# Side-chain replacements in an antibody against a Brevibacterium Ig domain

The target is a bacterial Ig domain-containing protein from Brevibacterium, of which the sequence shown may be a single domain. The binder is an antibody Fv with a heavy chain (HC) and a light chain (LC), each numbered sequentially.

Target: MRRSAVLVSHPILTHRAEAASKSCKVSMSNSKPRQYSNTTVKVSKVGSKAKVTTTAHYKTTKTKKSATASTKGTANLNYYISGATPGKKVKVTVTAKKGKTSWSCSTSFTPKRK

Starting design: VH: QVQLVQSGAEVKKPGSSVKVSCKASGGSIRNYGISWVRQAPGQGLEWMGWIYTKQIEENYAQKFQGRVIITADESSNTAYMELNSLKSEDTAVYYCAKRRPPKKKKDPDDPNRPEGIWGQGTMVTVSS VL: DIVLTQTPLSLPVSLGDQASISCRSSQSDEHDDDGDLLHWYLQKPGQSPKLLIYKASKRASGVPDRFSGSGSGTDFTLKISRVEAEDLGVYFCSQLGEGGGYTFGAGTKLELK

Folding the sequences together gives this model.
């Protein structure tokens, strides 16, 4: 009974084991899309049928989209690049979940002037 | 012909939350998006965010630092905007407005044309 | 960021005057095709904004033909050929910004002298 604390005794805390997120893969169909055009976030290496959420982090706003991955663990999510600032990199973060398992990865794109 | 009718005026204390409703008639809100815009007294229009329920897409202006939650209930054909941790500077009229879904091809309903359909506005006053 | 600058901020008129309101977009490289993404709204006291002109020059349904919009690139103009009392109020220009949110100009108040 004596083990204590920090490792063990944050009682139930434990299970830090549930924390880690696995890596996925992600790329952009076009990493330098023109303003007022489309680009696609291509996600792979997630669980079959996982719920995939992508977030584009613009300078003044965030846009979130969700989709269910294919049986092969892939998802494509389209983004319309409205008036995003040309030359300013936009980070795209990806999370996916299925049961207790989660995945994360990121990519980016840089808008061009139309 | 879509119409948007908003909930009534509210008076709130700082630190509380408000949830404004926007009930649509004349078509399902699955078929378009809803934007939220506010206007402080004597000031201009300030965009807050939007939602598309069918496409499962949402967008939020960063200036609200996560205090805004935009949702929709398809069964009641109603969109909602919730603003948390209210401050006196949140005193404003809050509007919902219809937003066209993105389309890829040109047609008579050009997808970049803004809709002219706005709710009547909801005054939210935040005071101690 | 796209910033829309309206001039003038206040425009006193007499009924029957011609009025002209300017909106300039901060994107100096003229990324918009002939103002396709620039819109004009009128807000009367106590009312919600109403769309007047979309894509720089197209009148919304029910808008009288005394309203016209023009311009391209970064410079846009709304004209009223003969101001009527019902035209008084605040005019906003608007353009799509980041993530498909709208940016609005600060407004031009059209008011009687």
């Amino acid at each position: 009974m004596r083990r204590s604390a920090v490792l063990v005794s944050h009682p139930i805390l434990t299970h830090r084991a549930e924390a880690a997120s696995k890596s996925c893969k992600v790329s952009m169909s076009n990493s330098k899309p023109r303003q007022y055009s489309n680009t696609t976030v291509k996600v792979s290496k997630v669980g079959s049928k996982a719920k995939v959420t992508t977030t584009a982090h613009y300078k003044t706003t965030k846009t979130k989209k969700s989709a269910t991955a294919s049986t092969k663990g892939t998802a494509n999510l389209n983004y319309y690049i409205s008036g995003a600032t040309p030359g300013k990199k936009v980070k795209v973060t990806v999370t996916a979940k299925k049961g207790k398992t989660s995945w994360s990865c990121s990519t980016s794109f840089t808008p061009k002037r139309k | 012909q879509v119409q948007l009718v908003q909930s009534g005026a509210e008076v709130k204390k700082p630190g509380s939350s408000v949830k404004v409703s926007c009930k649509a008639s004349g078509g399902s809100i699955r078929n378009y998006g809803i934007s939220w815009v506010r206007q402080a007294p004597g000031q201009g229009l300030e965009w807050m965010g939007w939602i598309y329920t069918k496409q499962i897409e949402e967008n939020y202006a960063q200036k609200f630092q996560g205090r805004v939650i935009i949702t929709a209930d398809e069964s009641s054909n109603t969109a909602y905007m919730e603003l948390n941790s209210l401050k006196s500077e949140d005193t404003a009229v809050y509007y919902c407005a219809k937003r066209r879904p993105p389309k890829k091809k040109k047609d008579p309903d050009d997808p970049n044309r803004p809709e002219g359909i706005w709710g009547q506005g909801t005054m939210v006053t935040v005071s101690s | 960021d796209i910033v829309l600058t309206q001039t003038p901020l206040s425009l006193p008129v007499s009924l029957g005057d011609q009025a002209s309101i300017s909106c300039r977009s901060s994107q100096s490289d003229e990324h918009d095709d002939d103002g396709d993404l620039l819109h004009w709204y009128l807000q009367k006291p106590g009312q919600s904004p109403k769309l007047l002109i979309y894509k720089a020059s197209k009148r919304a349904s029910g808008v009288p033909d005394r309203f016209s919009g023009s311009g391209s690139g970064t410079d846009f103009t709304l004209k009223i050929s003969r101001v009527e009392a019902e035209d008084l109020g605040v005019y906003f220009c608007s353009q799509l910004g980041e993530g498909g949110g709208y940016t609005f100009g600060a407004g031009t108040k059209l008011e009687l002298k």

The site comprises a lysine- and threonine-rich stretch from H57 to A67, the segment from Y80 to T85, and the outlying Y36 and K114. Initially, HC CDR-H2 and the adjoining framework pair with the target backbone between T60 and S66, while LC CDR-L3 contacts Y58 to T60 and S82 to A84.

All structures and effects on binding described here are computed, not measured. Each mutant is compared with its parent, the best design up to that point. Binder residues carry the prefix HC or LC, and unprefixed residues belong to the target.

## HC I56E and HC N112Y

HC I56, in CDR-H2, packs against S66 and shares a backbone hydrogen bond with it, whereas HC N112, in CDR-H3, has no steady contact. Replacing them with glutamate and tyrosine is predicted to improve binding, and this mutant becomes the parent. HC E56 keeps the backbone bond, and HC Y112 reaches Y80. Either aromatic packing or added negative charge near a basic surface could be responsible.

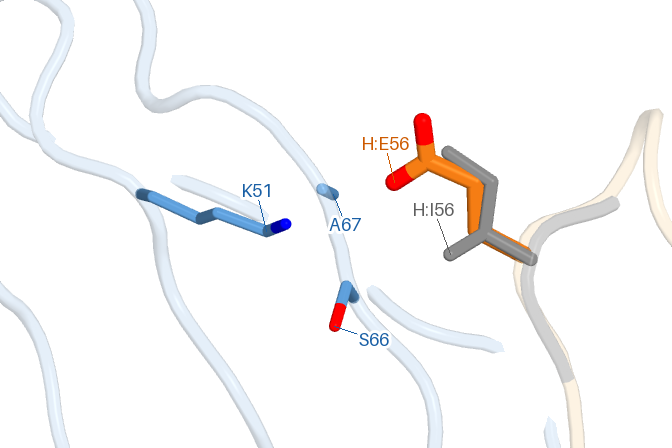
HC I56E near target K51, S66 and A67, with the old side chain gray, the new one orange and target residues blue. Only one of the repeated predictions is pictured each time, with dashes for its possible hydrogen bonds; the discussion ignores those that don't recur across predictions.

## HC G116E and LC D29F

HC G116, in CDR-H3, has no stable contact, and LC D29, in CDR-L1, only grazes R113. With both replaced, binding drops in the model, so the parent stands. Neither new side chain engages the target. LC CDR-L3 gains backbone bonds, but HC N59 loses its bond to K62 and LC L37 leaves Y36, suggesting an unhelpful shift in pose.

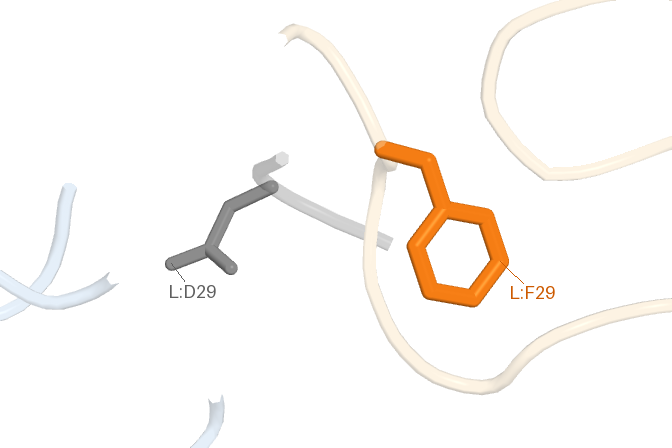
LC D29F, with the old binder laid onto the new pose and no target residue close enough to draw.

## LC L37Y

LC L37, in CDR-L1, rests against Y36. Tyrosine here has an essentially neutral influence on predicted binding, and the parent is retained. The ring also packs against Y36, while LC G97 loses its backbone bond to G83. Extra aromatic surface apparently offers no net benefit.

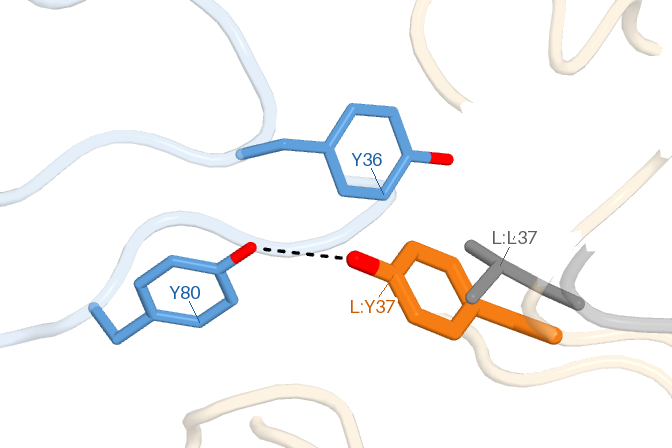
LC L37Y beside target Y36 and Y80.

## HC E58R and HC K105T

HC E58, in CDR-H2, pairs with the K64 backbone, and HC K105, in CDR-H3, makes no lasting contact. Benchmarked against the parent, the double mutant ranks far lower for predicted binding and is set aside. It cannot be placed reliably on the target. Repulsion between arginine and the nearby lysines is plausible, although the replacements are not tested separately.

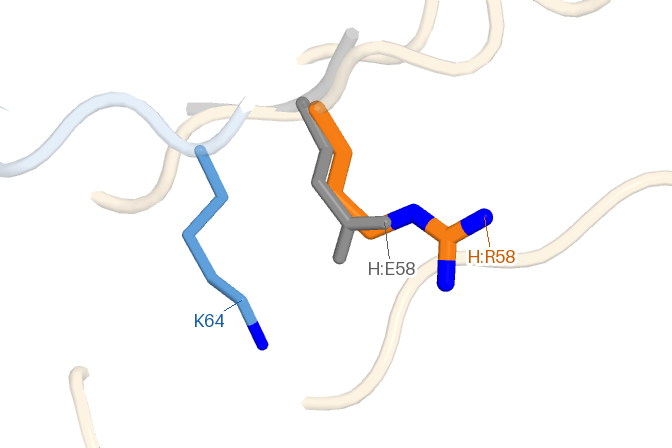
HC E58R near target K64, with the mutant laid onto the earlier design's pose.

## LC G99I and LC G100Y

Both CDR-L3 glycines lightly touch S82, and LC G99 also brushes Y58, T61 and T63. With isoleucine and tyrosine in their place, the modelled complex weakens sharply, and the parent is kept. No dependable pose emerges. Adjacent bulky, largely nonpolar side chains may crowd the site or restrict the loop.

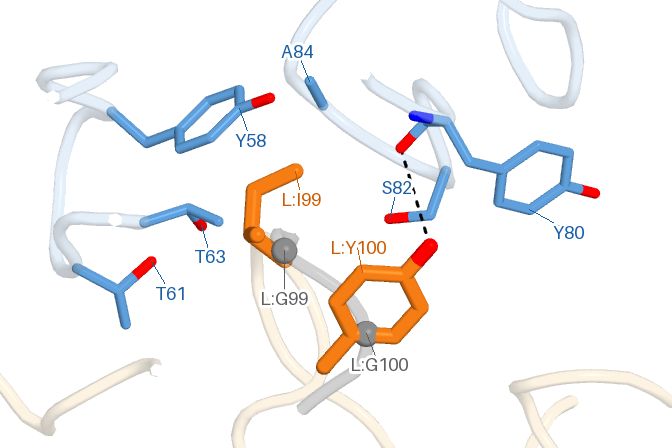
LC G99I and LC G100Y among target Y58, T61, T63, Y80, S82 and A84.

## HC E58D and HC N59F

HC E58 pairs with K64, while its CDR-H2 neighbour HC N59 hydrogen-bonds to T63 and the K62 backbone. Consider aspartate and phenylalanine here, which together are predicted to worsen binding greatly and are not retained. The pose becomes uncertain. Phenylalanine cannot make the asparagine's side-chain bonds, but shortening the glutamate may matter as much.

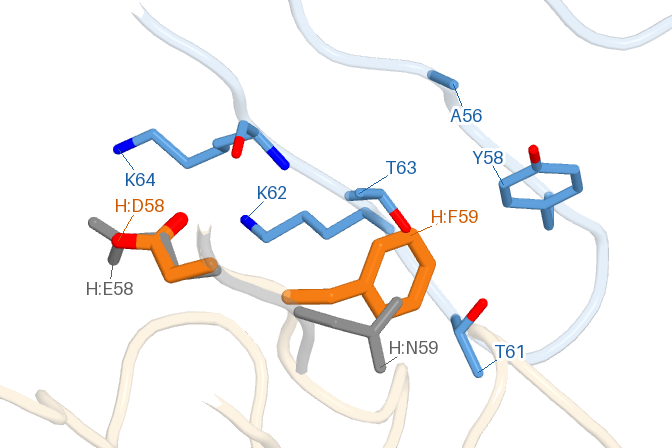
HC N59F and HC E58D near target Y58 and T61 to K64, with the mutant laid onto the earlier design's pose.

## LC E30V and LC G97R

LC E30, in CDR-L1, skims Q35 and P86, and the backbone of LC G97, in CDR-L3, bonds to S82 and G83. When both are replaced, computed binding falls, leaving the parent in place. The valine has no steady partner, the arginine bonds to T60 instead, and LC D1 loses its salt bridge with K59. These losses, or the more positive charge, may outweigh new bonds to Y36 and T61.

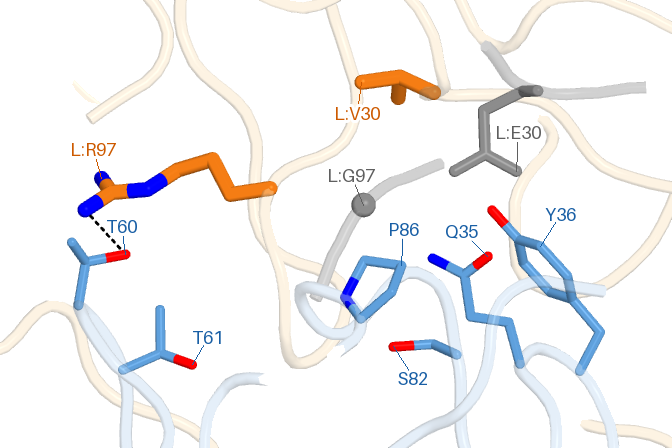
LC G97R and LC E30V with target Q35, Y36, T60, T61, S82 and P86.

## LC L37W and LC E98Y

LC L37 contacts Y36, while LC E98, in CDR-L3, packs against Y58, K59 and A84 and hydrogen-bonds to T60 and T85. Introducing both aromatics strongly disfavors predicted binding, and the parent is unchanged. The model finds no convincing arrangement. Loss of the glutamate's polar network is a likely cause, though the tryptophan's bulk may contribute.

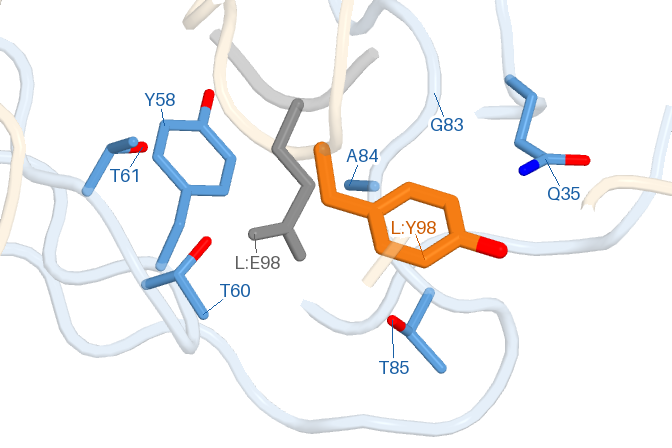
LC E98Y among target Y58, T60, T61 and G83 to T85.

## HC K104L

HC K104, in CDR-H3, has no persistent target contact. The leucine mutant ranks below the parent for predicted binding and is dropped. Leucine likewise finds no partner, and HC Q62 loses its bond to the Y58 backbone. The local contacts do not explain this result.

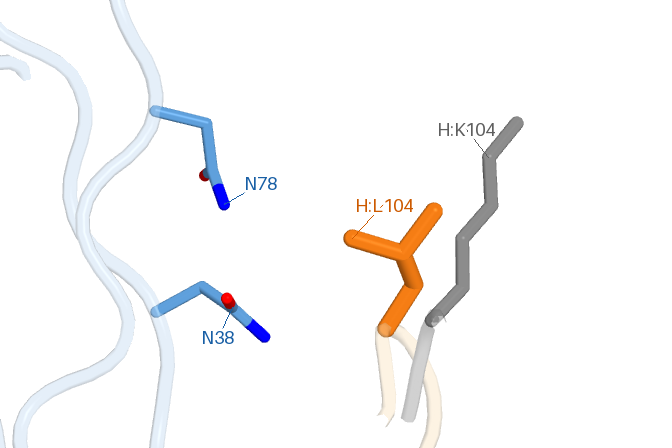
HC K104L with target N38 and N78.

## HC E58D and LC G97E

The original residues make backbone bonds, HC E58 to K64 and LC G97 to S82 and G83. Owing to this pair of replacements, the predicted complex weakens greatly, so neither is kept. No trustworthy pose remains. Both new residues are acidic, which suggests that complementing the target's charge cannot substitute for local fit.

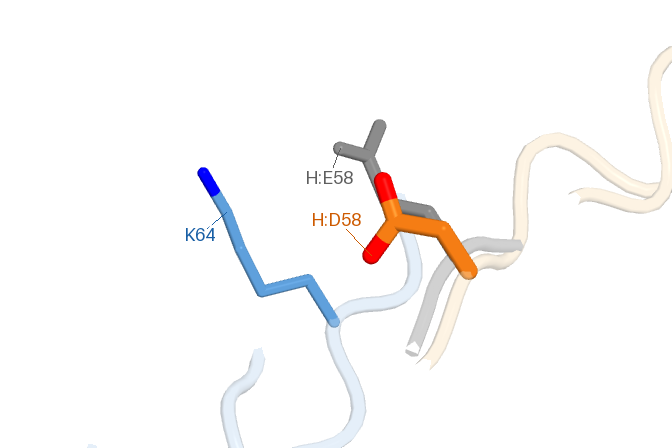
HC E58D near target K64, with the mutant laid onto the earlier design's pose.

## LC E30D and LC L37G

LC E30 lies at the margin of Q35 and P86, and LC L37 packs against Y36. Consider shortening both, which improves binding in the model and gives a new parent. LC D30 now meets Y36, while LC G37 has no steady contact. LC G99 gains a backbone bond to I81 and HC Y60 packs against K62, although the bond from LC G97 to G83 disappears. The smaller residues may together let the loops settle differently.

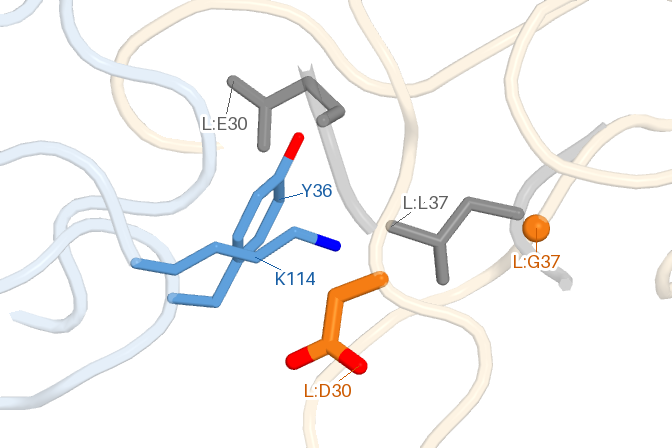
LC E30D and LC L37G near target Y36 and K114, with the old binder laid onto the new pose.

## LC G99Q

LC G99 now holds I81 through a backbone bond. With glutamine here, predicted binding rises, and this mutant becomes the parent. LC Q99 packs against Y58 and S82 and hydrogen-bonds to S82 and the backbones of Y80, S82 and A84. Its amide, both donor and acceptor, seems well suited to these exposed polar groups, outweighing contacts lost by LC G97 and LC E98.

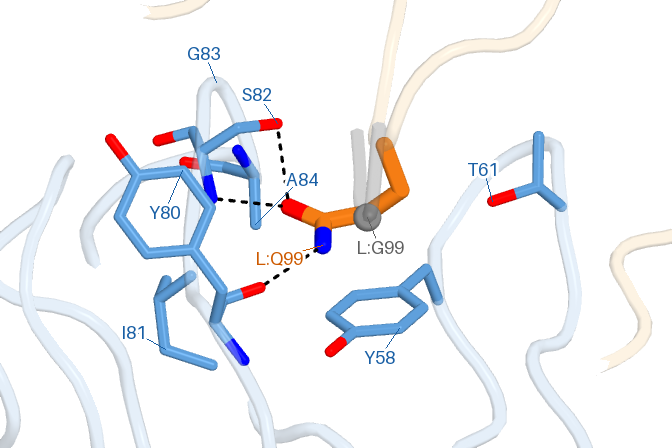
LC G99Q among target Y58, T61 and Y80 to A84.

## LC D34G and LC Q99G

LC D34, in CDR-L1, lies against Y36 and Y80, and LC Q99 makes the network just described. Glycine at both positions disfavors modelled binding, so the parent stays. LC G34 loses contact, and LC G99 offers only a backbone bond to T63. Removing the glutamine probably explains at least part of the decline.

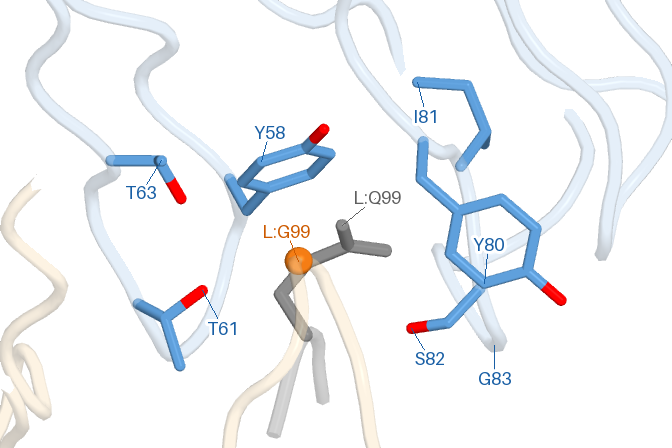
LC Q99G among target Y58, T61, T63 and Y80 to G83.

## LC D34Y and LC Q99L

LC D34 again starts against Y36 and Y80, and LC Q99 against Y58 and S82. The tyrosine and leucine mutant ranks far below the parent for predicted binding and is discarded. LC Y34 finds no steady partner, and LC L99 packs against Y58 and I81 without hydrogen bonds. Filling this space appears insufficient without polar groups, though the tyrosine may share responsibility.

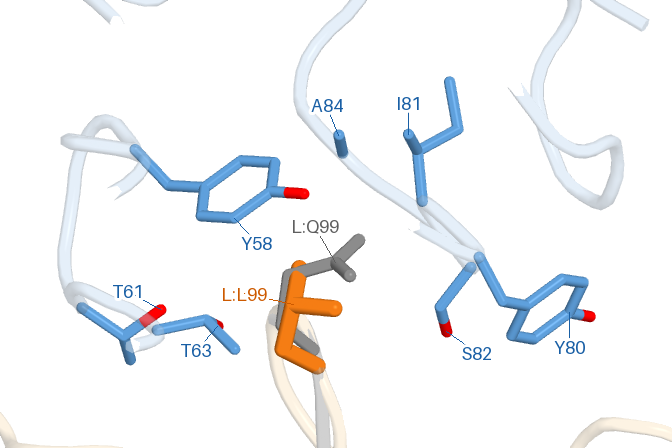
LC Q99L among target Y58, T61, T63, Y80, I81, S82 and A84.

## HC N59R

In the current parent, HC N59 hydrogen-bonds to T63. With arginine, the modelled complex stays about as strong as before, and the replacement is not adopted. Arginine keeps the bond and adds packing against T63, while small gains and losses around S82 may cancel. The position evidently tolerates a longer polar side chain.

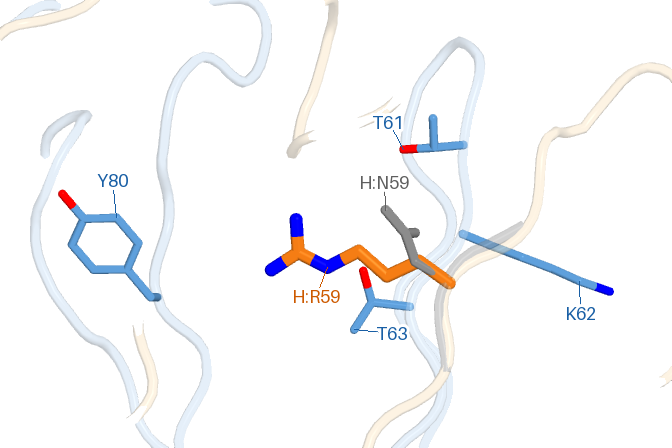
HC N59R with target T61, K62, T63 and Y80.

## HC E58N and LC D34N

HC E58 both pairs with and packs against K64, and LC D34 contacts Y36 and Y80. Consider asparagine at both, which markedly worsens predicted binding and leaves the parent standing. HC N58 keeps the backbone bond but loses the packing, LC N34 disengages, and HC Q62 loses bonds to Y58 and T61. Reduced packing and the removal of negative charge may both contribute.

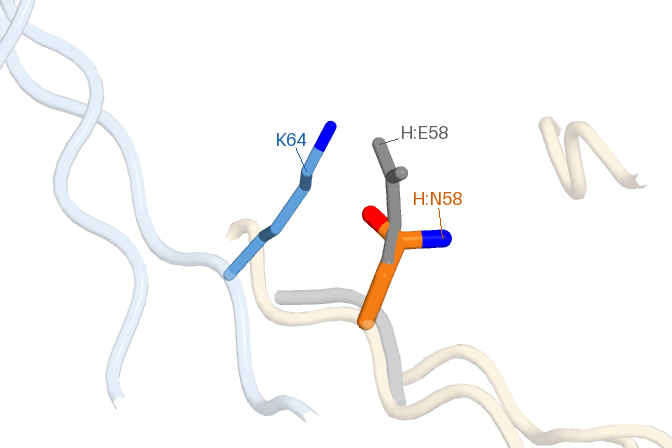
HC E58N beside target K64.

## What the target asks of a binder

The best design carries HC I56E, HC N112Y, LC E30D, LC L37G and LC G99Q. It has a confidently modelled interface and is predicted to bind far better than the starting design.

Final design: VH: QVQLVQSGAEVKKPGSSVKVSCKASGGSIRNYGISWVRQAPGQGLEWMGWIYTKQEEENYAQKFQGRVIITADESSNTAYMELNSLKSEDTAVYYCAKRRPPKKKKDPDDPYRPEGIWGQGTMVTVSS VL: DIVLTQTPLSLPVSLGDQASISCRSSQSDDHDDDGDGLHWYLQKPGQSPKLLIYKASKRASGVPDRFSGSGSGTDFTLKISRVEAEDLGVYFCSQLGEQGGYTFGAGTKLELK

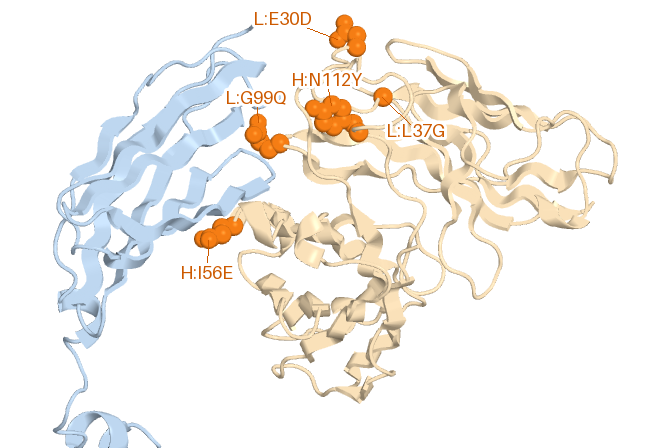
The whole final complex, with the target pale blue, the binder pale orange and side chains that differ from the start as orange spheres.

The predictions favor backbone pairing along T60 to S66, supplied by HC E56, HC E58, HC Y60 and HC Q62. Side chains reinforce it: HC W47 packs against T61, HC E57 forms a salt bridge with K65, and either asparagine or arginine at HC 59 bonds to T63. Glutamate appears preferable at HC 58, since every mutant altering it fares far worse, although each has a second replacement.

On the light chain, the models favor polar side chains with reach: LC E98 for Y58 to T61, and LC Q99, the only gain traced to a single replacement, for Y80 to A84. LC H31 and LC D34 cover Y36, and LC 37 can be as small as glycine when accompanied by LC D30.

The predictions argue against bulky nonpolar residues at LC 98 to 100, charged replacements of LC G97, and removal of LC D34, though all of this evidence comes from double mutants. Even a residue without steady contact, such as HC K104, cannot be assumed free to change.